# Binder mutations against a BclA C-terminal domain-containing protein

The target was a BclA C-terminal domain-containing protein from Cohnella sp. CIP 111063.

Target sequence: MALVTGASYNQDPGVGRGYFSSFEPLGTNGTVQINNSNVPVRLVITRYGGLPPFEVDIPGNSTFAVSINHIQTIGVLNIGGLIASGSVNLFIPE

Starting minibinder: MSAFVGFSFEAEELREILREYPSIEEALEALKELIREKAREEGESEEDIERFLSDNENFKYFVLSFAS

Modelled complex:
């Protein structure tokens, strides 16, 4: 498992941000990890191949990970009422 | 090759545009222009921005996920 990209997020209430985009035709297969501080966020992963997006609301003070194939984009939306902070990371199998 | 395309937006900006049109299909070009502006502010290249926007179905899912 190798880190392809990682970012820290710091987002005002109601703000969304994109952190990764794949331009490969079949996308990227990997594990997306969120380390979320004290404000809930929504993780949004869109996928190639007509697959529906993966969406999950992540509580404050939580770590979440999911393995997704055909990743096109990874984004984070602050669904809480305070500044949200944390990290979002993508790991690719060796 | 993967590329990072960074942009920030308020979810309400997406909702405002969606309210101006009868459907998301008719709103697509306005939504794309919002994302272009945001990505340009982040310093992203025009080439990368247009590659991100080139798949209409995935862009639609992206918008709907954030506007809900």
């Amino acid at each position: 498992m190798a880190l392809v990209t990682g970012a820290s997020y710091n987002q005002d209430p109601g703000v969304g941000r994109g952190y990764f985009s794949s331009f490969e035709p079949l996308g990227t297969n990997g594990t997306v990890q969120i380390n979320n501080s004290n404000v809930p966020v929504r993780l949004v992963i869109t996928r190639y191949g007509g697959l529906p997006p993966f969406e999950v609301d992540i509580p404050g003070n939580s770590t979440f990970a999911v393995s997704i194939n055909h990743i096109q984009t990874i984004g984070v939306l602050n669904i809480g009422g305070l500044i949200a902070s944390g990290s979002v990371n993508l790991f690719i199998p060796e | 090759m993967s590329a990072f395309v960074g942009f920030s937006f308020e979810a309400e900006e997406l909702r405002e545009i969606l309210r101006e049109y009868p459907s998301i299909e008719e709103a697509l070009e306005a939504l794309k222009e919002l994302i272009r502006e945001k990505a340009r502010e982040e310093g992203e290249s025009e080439e990368d921005i247009e590659r991100f926007l080139s798949d209409n179905e995935n862009f639609k899912y992206f918008v709907l996920s954030f506007a809900s």

All structures and binding effects described here were computed, not measured.

## 1. A3G

Ala3, in the binder's N-terminal loop, rested against target Phe23. A3G was predicted to be neutral for binding and was not kept. Gly3 gave up that contact and formed a backbone-to-backbone hydrogen bond with target Ser21. Glycine's flexibility may have allowed an even trade.

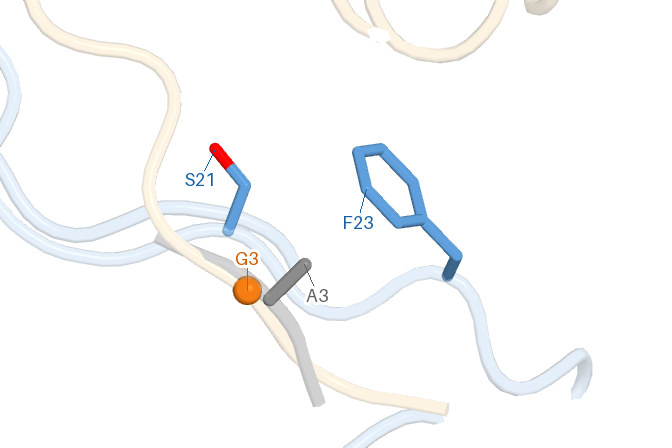
A3G beside target Ser21 and Phe23, with the old side chain gray, the new one orange and target residues blue. Throughout, dashed lines are the polar contacts of just the one model drawn; a bond that most other predictions lack is treated as absent in the text.

## 2. F7D

Phe7, in the binder's strand, shared a backbone hydrogen bond with target Gly18. Modelling of F7D indicated impaired binding, and the mutant was dropped. It could not be placed reliably on the target. Aspartate is a poor strand former, so it may have disturbed the pairing even though the bond itself needed no side chain.

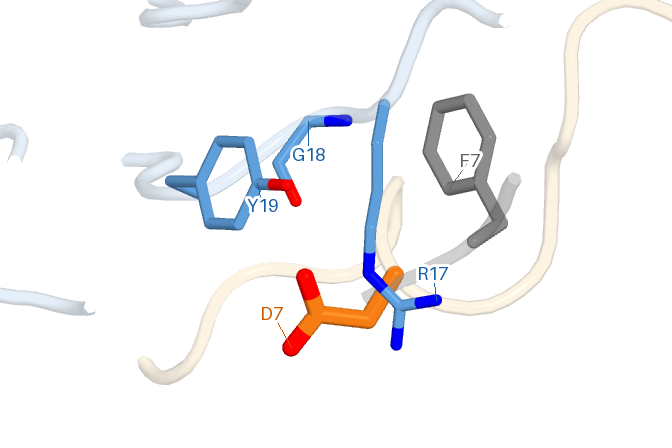
F7D with target Arg17, Gly18 and Tyr19.

## 3. S2I and F66H

Binder Ser2, in the N-terminal loop, touched target Phe20, while Phe66, in the fourth helix, covered target Gly16, Val44, Gly75, Val76 and Leu77. The S2I/F66H mutant was predicted to bind far more loosely than the running best and was discarded. Its position was uncertain. A smaller, more polar ring plausibly suited the hydrophobic patch poorly, but S2I could also have contributed.

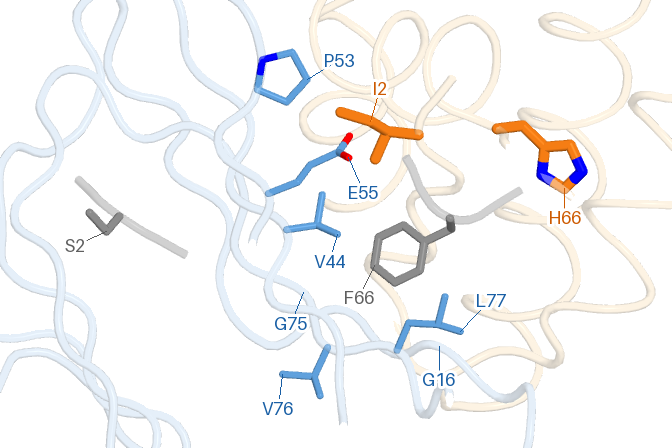
The S2I/F66H mutant laid onto the earlier pose, with target residues including Val44, Gly75 and Leu77.

## 4. R51Y

Arg51, in the binder's third helix, lay against target Phe23. The predicted consequence of R51Y was greatly weakened binding, so arginine stayed. No dependable complex emerged. Arginine can lay its flexible chain and positive charge against an aromatic ring, an arrangement that a rigid, neutral tyrosine may not have reproduced.

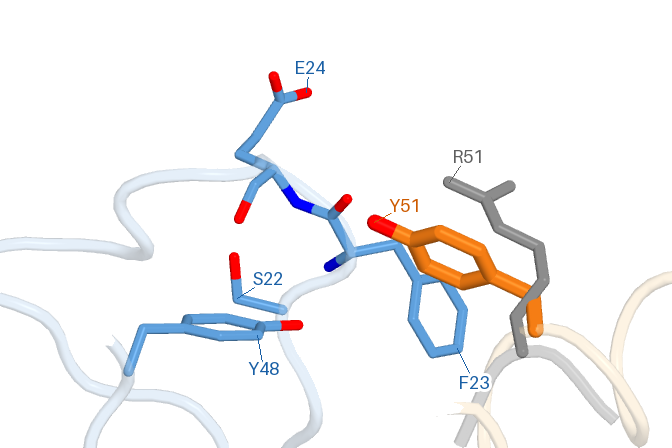
R51Y laid onto the earlier pose, near target Ser22, Phe23, Glu24 and Tyr48.

## 5. R51M and S65R

R51M replaced the same neighbor of target Phe23. S65R replaced a fourth-helix serine that touched target Val44 and Glu55 and hydrogen-bonded to Glu55 and, through a backbone bond, to Arg42. The pair was a predicted downgrade and was not adopted. The binding mode was unresolved. Either the lost charge at 51 or the added bulk at 65 could have been responsible.

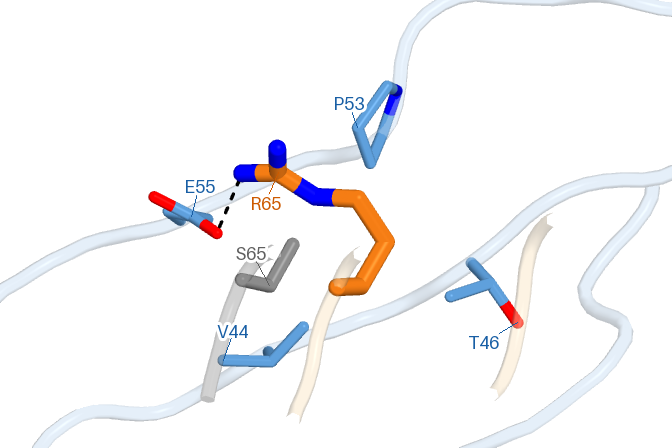
S65R in the double mutant, with target Val44, Thr46, Pro53 and Glu55.

## 6. S65R

S65R was next made alone, replacing the serine that met target Arg42, Val44 and Glu55. The model reported severely impaired binding, and the mutation was rejected. The binder again lacked a credible placement, possibly because a long side chain fitted poorly where serine had sat. Nothing in the contacts explained why adding R51M had given a milder loss.

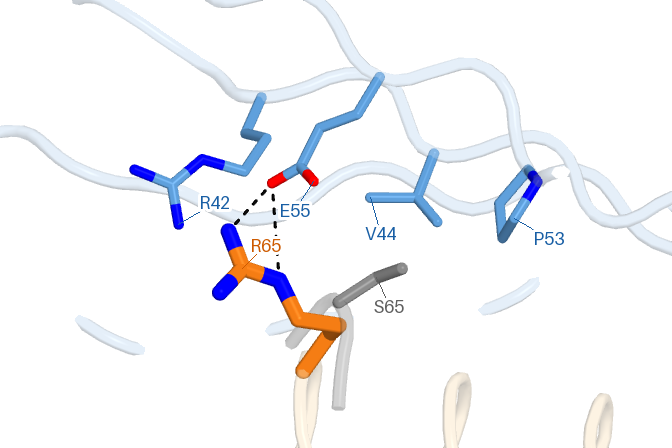
S65R with target Arg42, Val44, Pro53 and Glu55.

## 7. F4Q

Phe4, in the binder's N-terminal loop, leaned on target Tyr19 and Phe20. The F4Q mutant was expected to bind much more loosely than the running best and was set aside. Its pose could not be trusted. Glutamine has no broad nonpolar face, so the loop probably lost its hold on these aromatic neighbors.

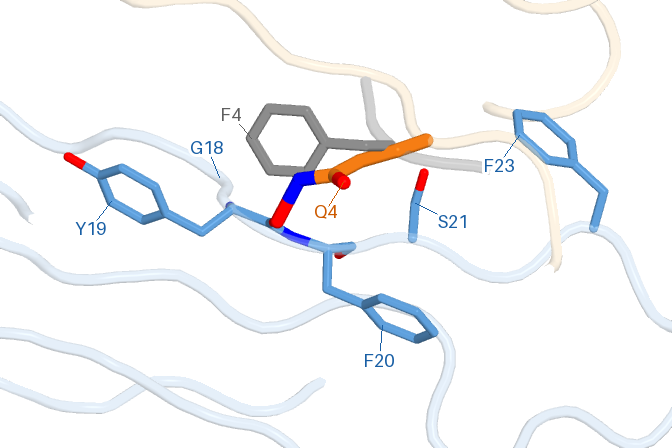
F4Q near target Tyr19, Phe20 and Phe23.

## 8. E42N and F66A

Glu42, in the binder's second helix, formed a salt bridge with target Arg17, and Phe66 covered the patch around target Val44 and Leu77. E42N with F66A resulted in much weaker predicted binding, and neither was retained. No reliable structure of the complex was obtained. The mutant had lost both a complementary charge and a large hydrophobic group, and their effects could not be separated.

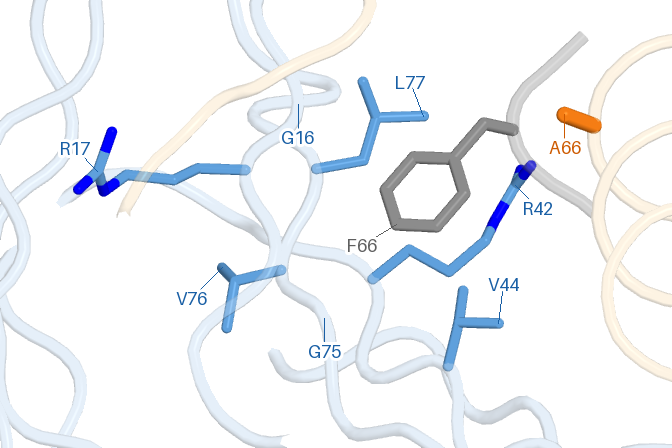
F66A in the double mutant laid onto the earlier pose, with target residues including Val44, Gly75 and Leu77.

## 9. F4L and F7Y

This mutant changed binder Phe4, which touched target Tyr19 and Phe20, and Phe7, whose backbone paired with target Gly18. F4L with F7Y amounted to a major predicted downgrade and was dropped. The placement was doubtful. Taken with F4Q, this was consistent with a need for an aromatic ring at 4, although the added hydroxyl at 7 might equally have been at fault.

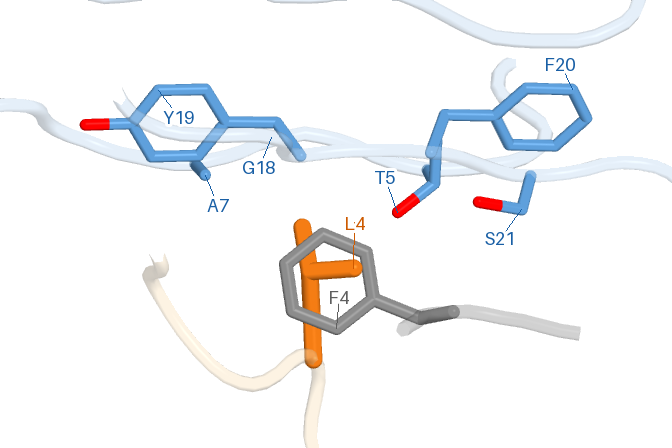
F4L in the double mutant laid onto the earlier pose, near target Gly18, Tyr19, Phe20 and Ser21.

## 10. F9Y

Phe9, in the binder's strand, lay over target Gly16 and shared a backbone hydrogen bond with it. For F9Y, the model indicated impaired binding, and phenylalanine was kept. The mutant had no well-defined position on the target. A ring this close to the target backbone may have had no room or partner for a hydroxyl.

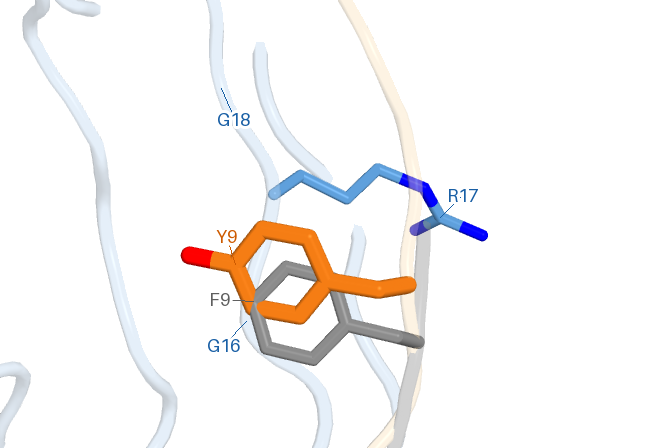
F9Y with target Gly16, Arg17 and Gly18.

## 11. F7W

F7W enlarged the binder strand residue paired with target Gly18. The mutant was predicted to bind more loosely than the running best and was not kept. Its docking was uncertain, and the lone backbone contact did not explain the loss. Since charged and larger aromatic replacements had both fared poorly, Phe7 may have helped hold the binder's own strand in shape.

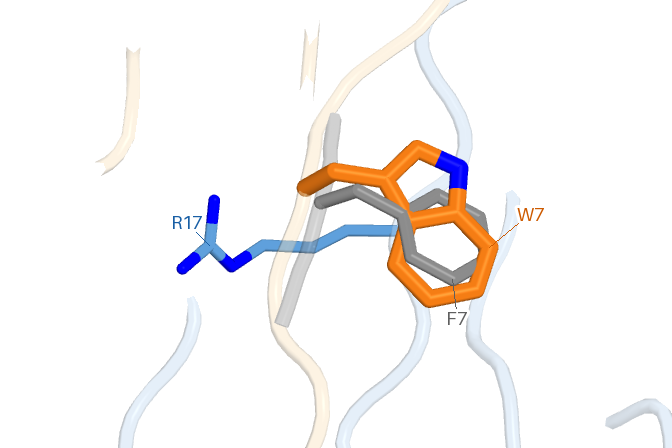
F7W beside target Arg17.

## 12. F62W

Phe62, in the binder's fourth helix, sat against target Thr46. The predicted consequence of F62W was greatly strengthened binding, and this mutant became the running best. Trp62 kept the same partner. Elsewhere, binder Phe9 gained contact with target Arg17 and binder Ala11 with target Leu77, while binder Phe66 lost target Gly16. The larger indole probably filled the space over the target's strands better and slightly reseated the binder.

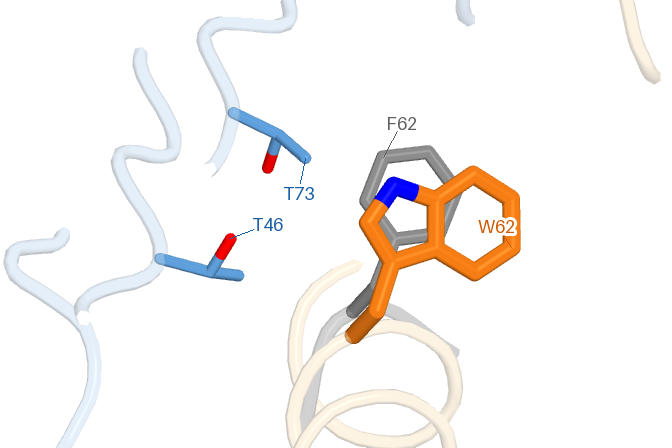
F62W with target Thr46 and Thr73.

## 13. Y61R

In the F62W background, Tyr61 of the binder's fourth helix touched target Pro53. Y61R was a predicted upgrade and was carried forward. Arg61 retained Pro53 and also reached target Gly50, while binder Asn58 gained a hydrogen bond to the backbone of target Arg47. A long, flexible side chain may have followed this target loop better than a stiff ring.

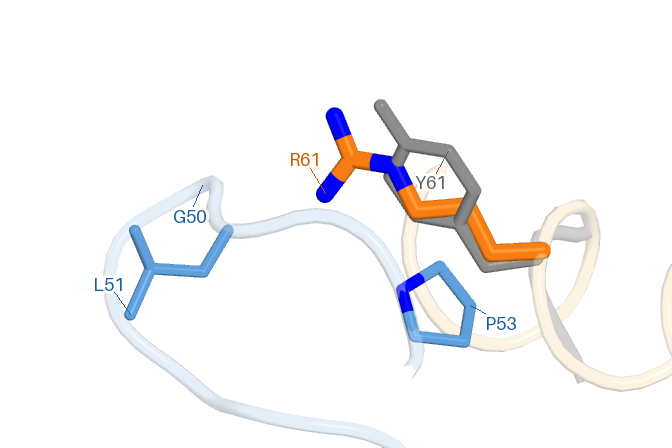
Y61R with target Gly50, Leu51 and Pro53.

## 14. F52L

Phe52, in the binder's third helix, pressed against target Thr73. Modelling of F52L showed severely impaired binding, leaving the running best unchanged. Leu52 only grazed target Ser21, Phe23, Gln72 and Thr73. Although still hydrophobic, leucine was apparently too small to fill the space among them.

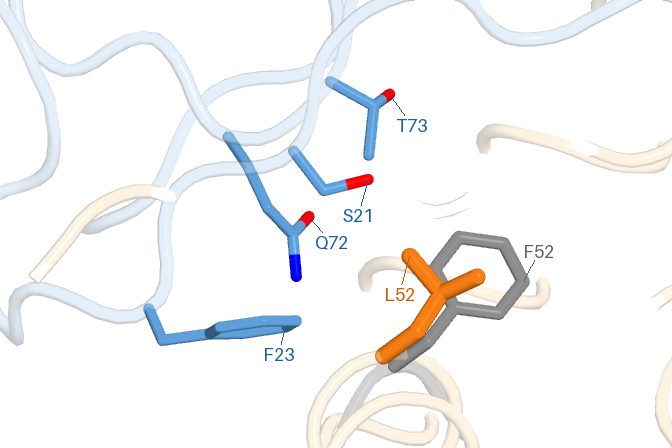
F52L with target Ser21, Phe23, Gln72 and Thr73.

## 15. A11E and F66D

Ala11, in the binder's first helix, shared a backbone hydrogen bond with target Gly14 and touched Leu77. Binder Phe66 contacted target Val44, Gly75 and Leu77. The A11E/F66D mutant was expected to bind far more loosely than the running best and was discarded. No convincing pose was found. Both mutations put negative charge beside hydrophobic Leu77, where shedding water would be costly, so either could have done the damage.

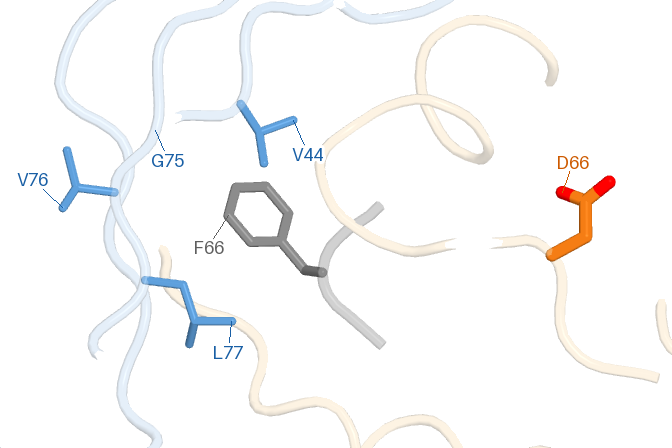
F66D in the double mutant laid onto the earlier pose, with target Val44, Gly75, Val76 and Leu77.

## 16. V5L and F66Y

In the running best, Val5 of the binder's N-terminal loop touched target Tyr19, and Phe66 lay on target Val44, Gly75 and Leu77. V5L with F66Y strengthened predicted binding, and both entered the running best. Leu5 only brushed target Ser21, while Tyr66 kept Val44 and Leu77 but lost Gly75. Unlike histidine, alanine or aspartate, tyrosine preserved the six-membered ring, which probably suited the patch. The contacts did not explain the gain, however, and neither mutation could be credited alone.

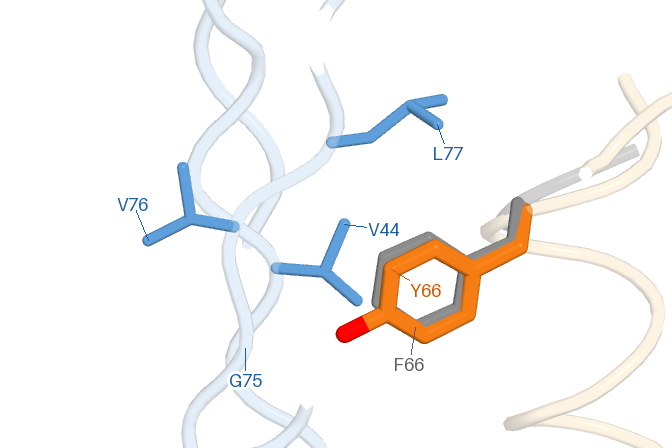
F66Y with target Val44, Gly75, Val76 and Leu77.

## 17. N58L and Y66F

Asn58, in the binder's fourth helix, touched and hydrogen-bonded to target Gln72, and Tyr66 rested on target Val44 and Leu77. N58L with Y66F was predicted to be neutral, so the running best stood. Leu58 lost the hydrogen bond but contacted target Tyr48 as well as Gln72. Phe66 regained target Gly75, and binder Arg61 added a hydrogen bond to the backbone of target Leu51. These gains may have offset the lost bond, though opposing effects of the two mutations could not be excluded.

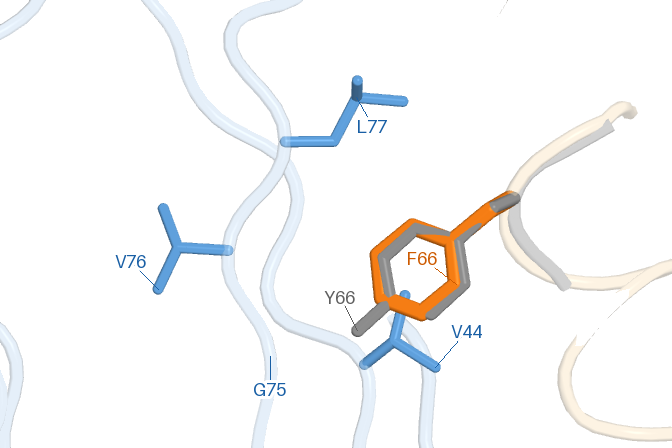
Y66F with target Val44, Gly75, Val76 and Leu77.

## 18. S65R

S65R was made in the current background, where Ser65 still touched target Val44 and hydrogen-bonded to Arg42 and Glu55. The model indicated severely impaired binding, and serine was retained. Arg65 kept the Arg42 backbone bond and the Val44 contact, reached target Pro53 and formed a salt bridge with Glu55. These contacts did not account for the loss. As before, arginine's bulk may have been the problem, outweighing an attractive charge pair.

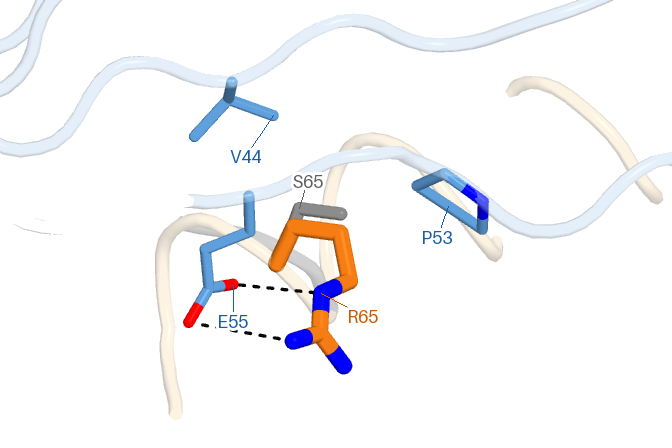
S65R with target Val44, Pro53 and Glu55.

## Final design and target preferences

The best design was mutant 16, carrying V5L, Y61R, F62W and F66Y. It was predicted to bind far better than the starting design, with a confidently modelled interface.

Final sequence: MSAFLGFSFEAEELREILREYPSIEEALEALKELIREKAREEGESEEDIERFLSDNENFKRWVLSYAS

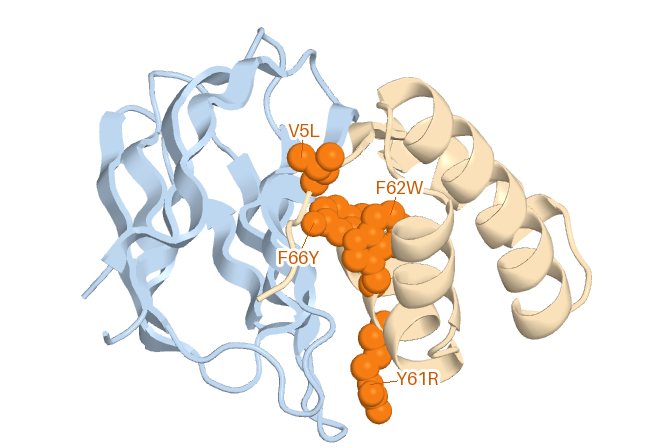
The final complex, with the target pale blue, the binder pale orange and side chains that differ from the start as orange spheres.

The predictions favored a binder that paired its backbone with the target's strand through positions 7, 9 and 11, meeting target Gly18, Gly16 and Gly14. Phenylalanine was preferred at 7 and 9, even over other aromatics tried. Binder Ser8 and Glu42 supplied polar partners for target Arg17, although neither was tested alone.

Large rings were favored at the main packing sites: phenylalanine at 4 against target Phe20, phenylalanine at 52 against Thr73, tyrosine or phenylalanine at 66 over Val44 and Leu77, and tryptophan at 62 over Thr46, which gave the largest predicted gain. Arginine suited position 51 beside target Phe23 and position 61 along the Gly50–Pro53 loop. Position 65 favored a small, hydrogen-bonding serine next to target Glu55, while positions 3, 5 and 58 appeared more tolerant.

The predictions argued against shrinking the aromatic side chains, replacing Arg51 with an uncharged residue and, on the evidence of a double mutant, placing acidic groups beside target Leu77. They consistently disfavored arginine at 65, even when it formed a salt bridge.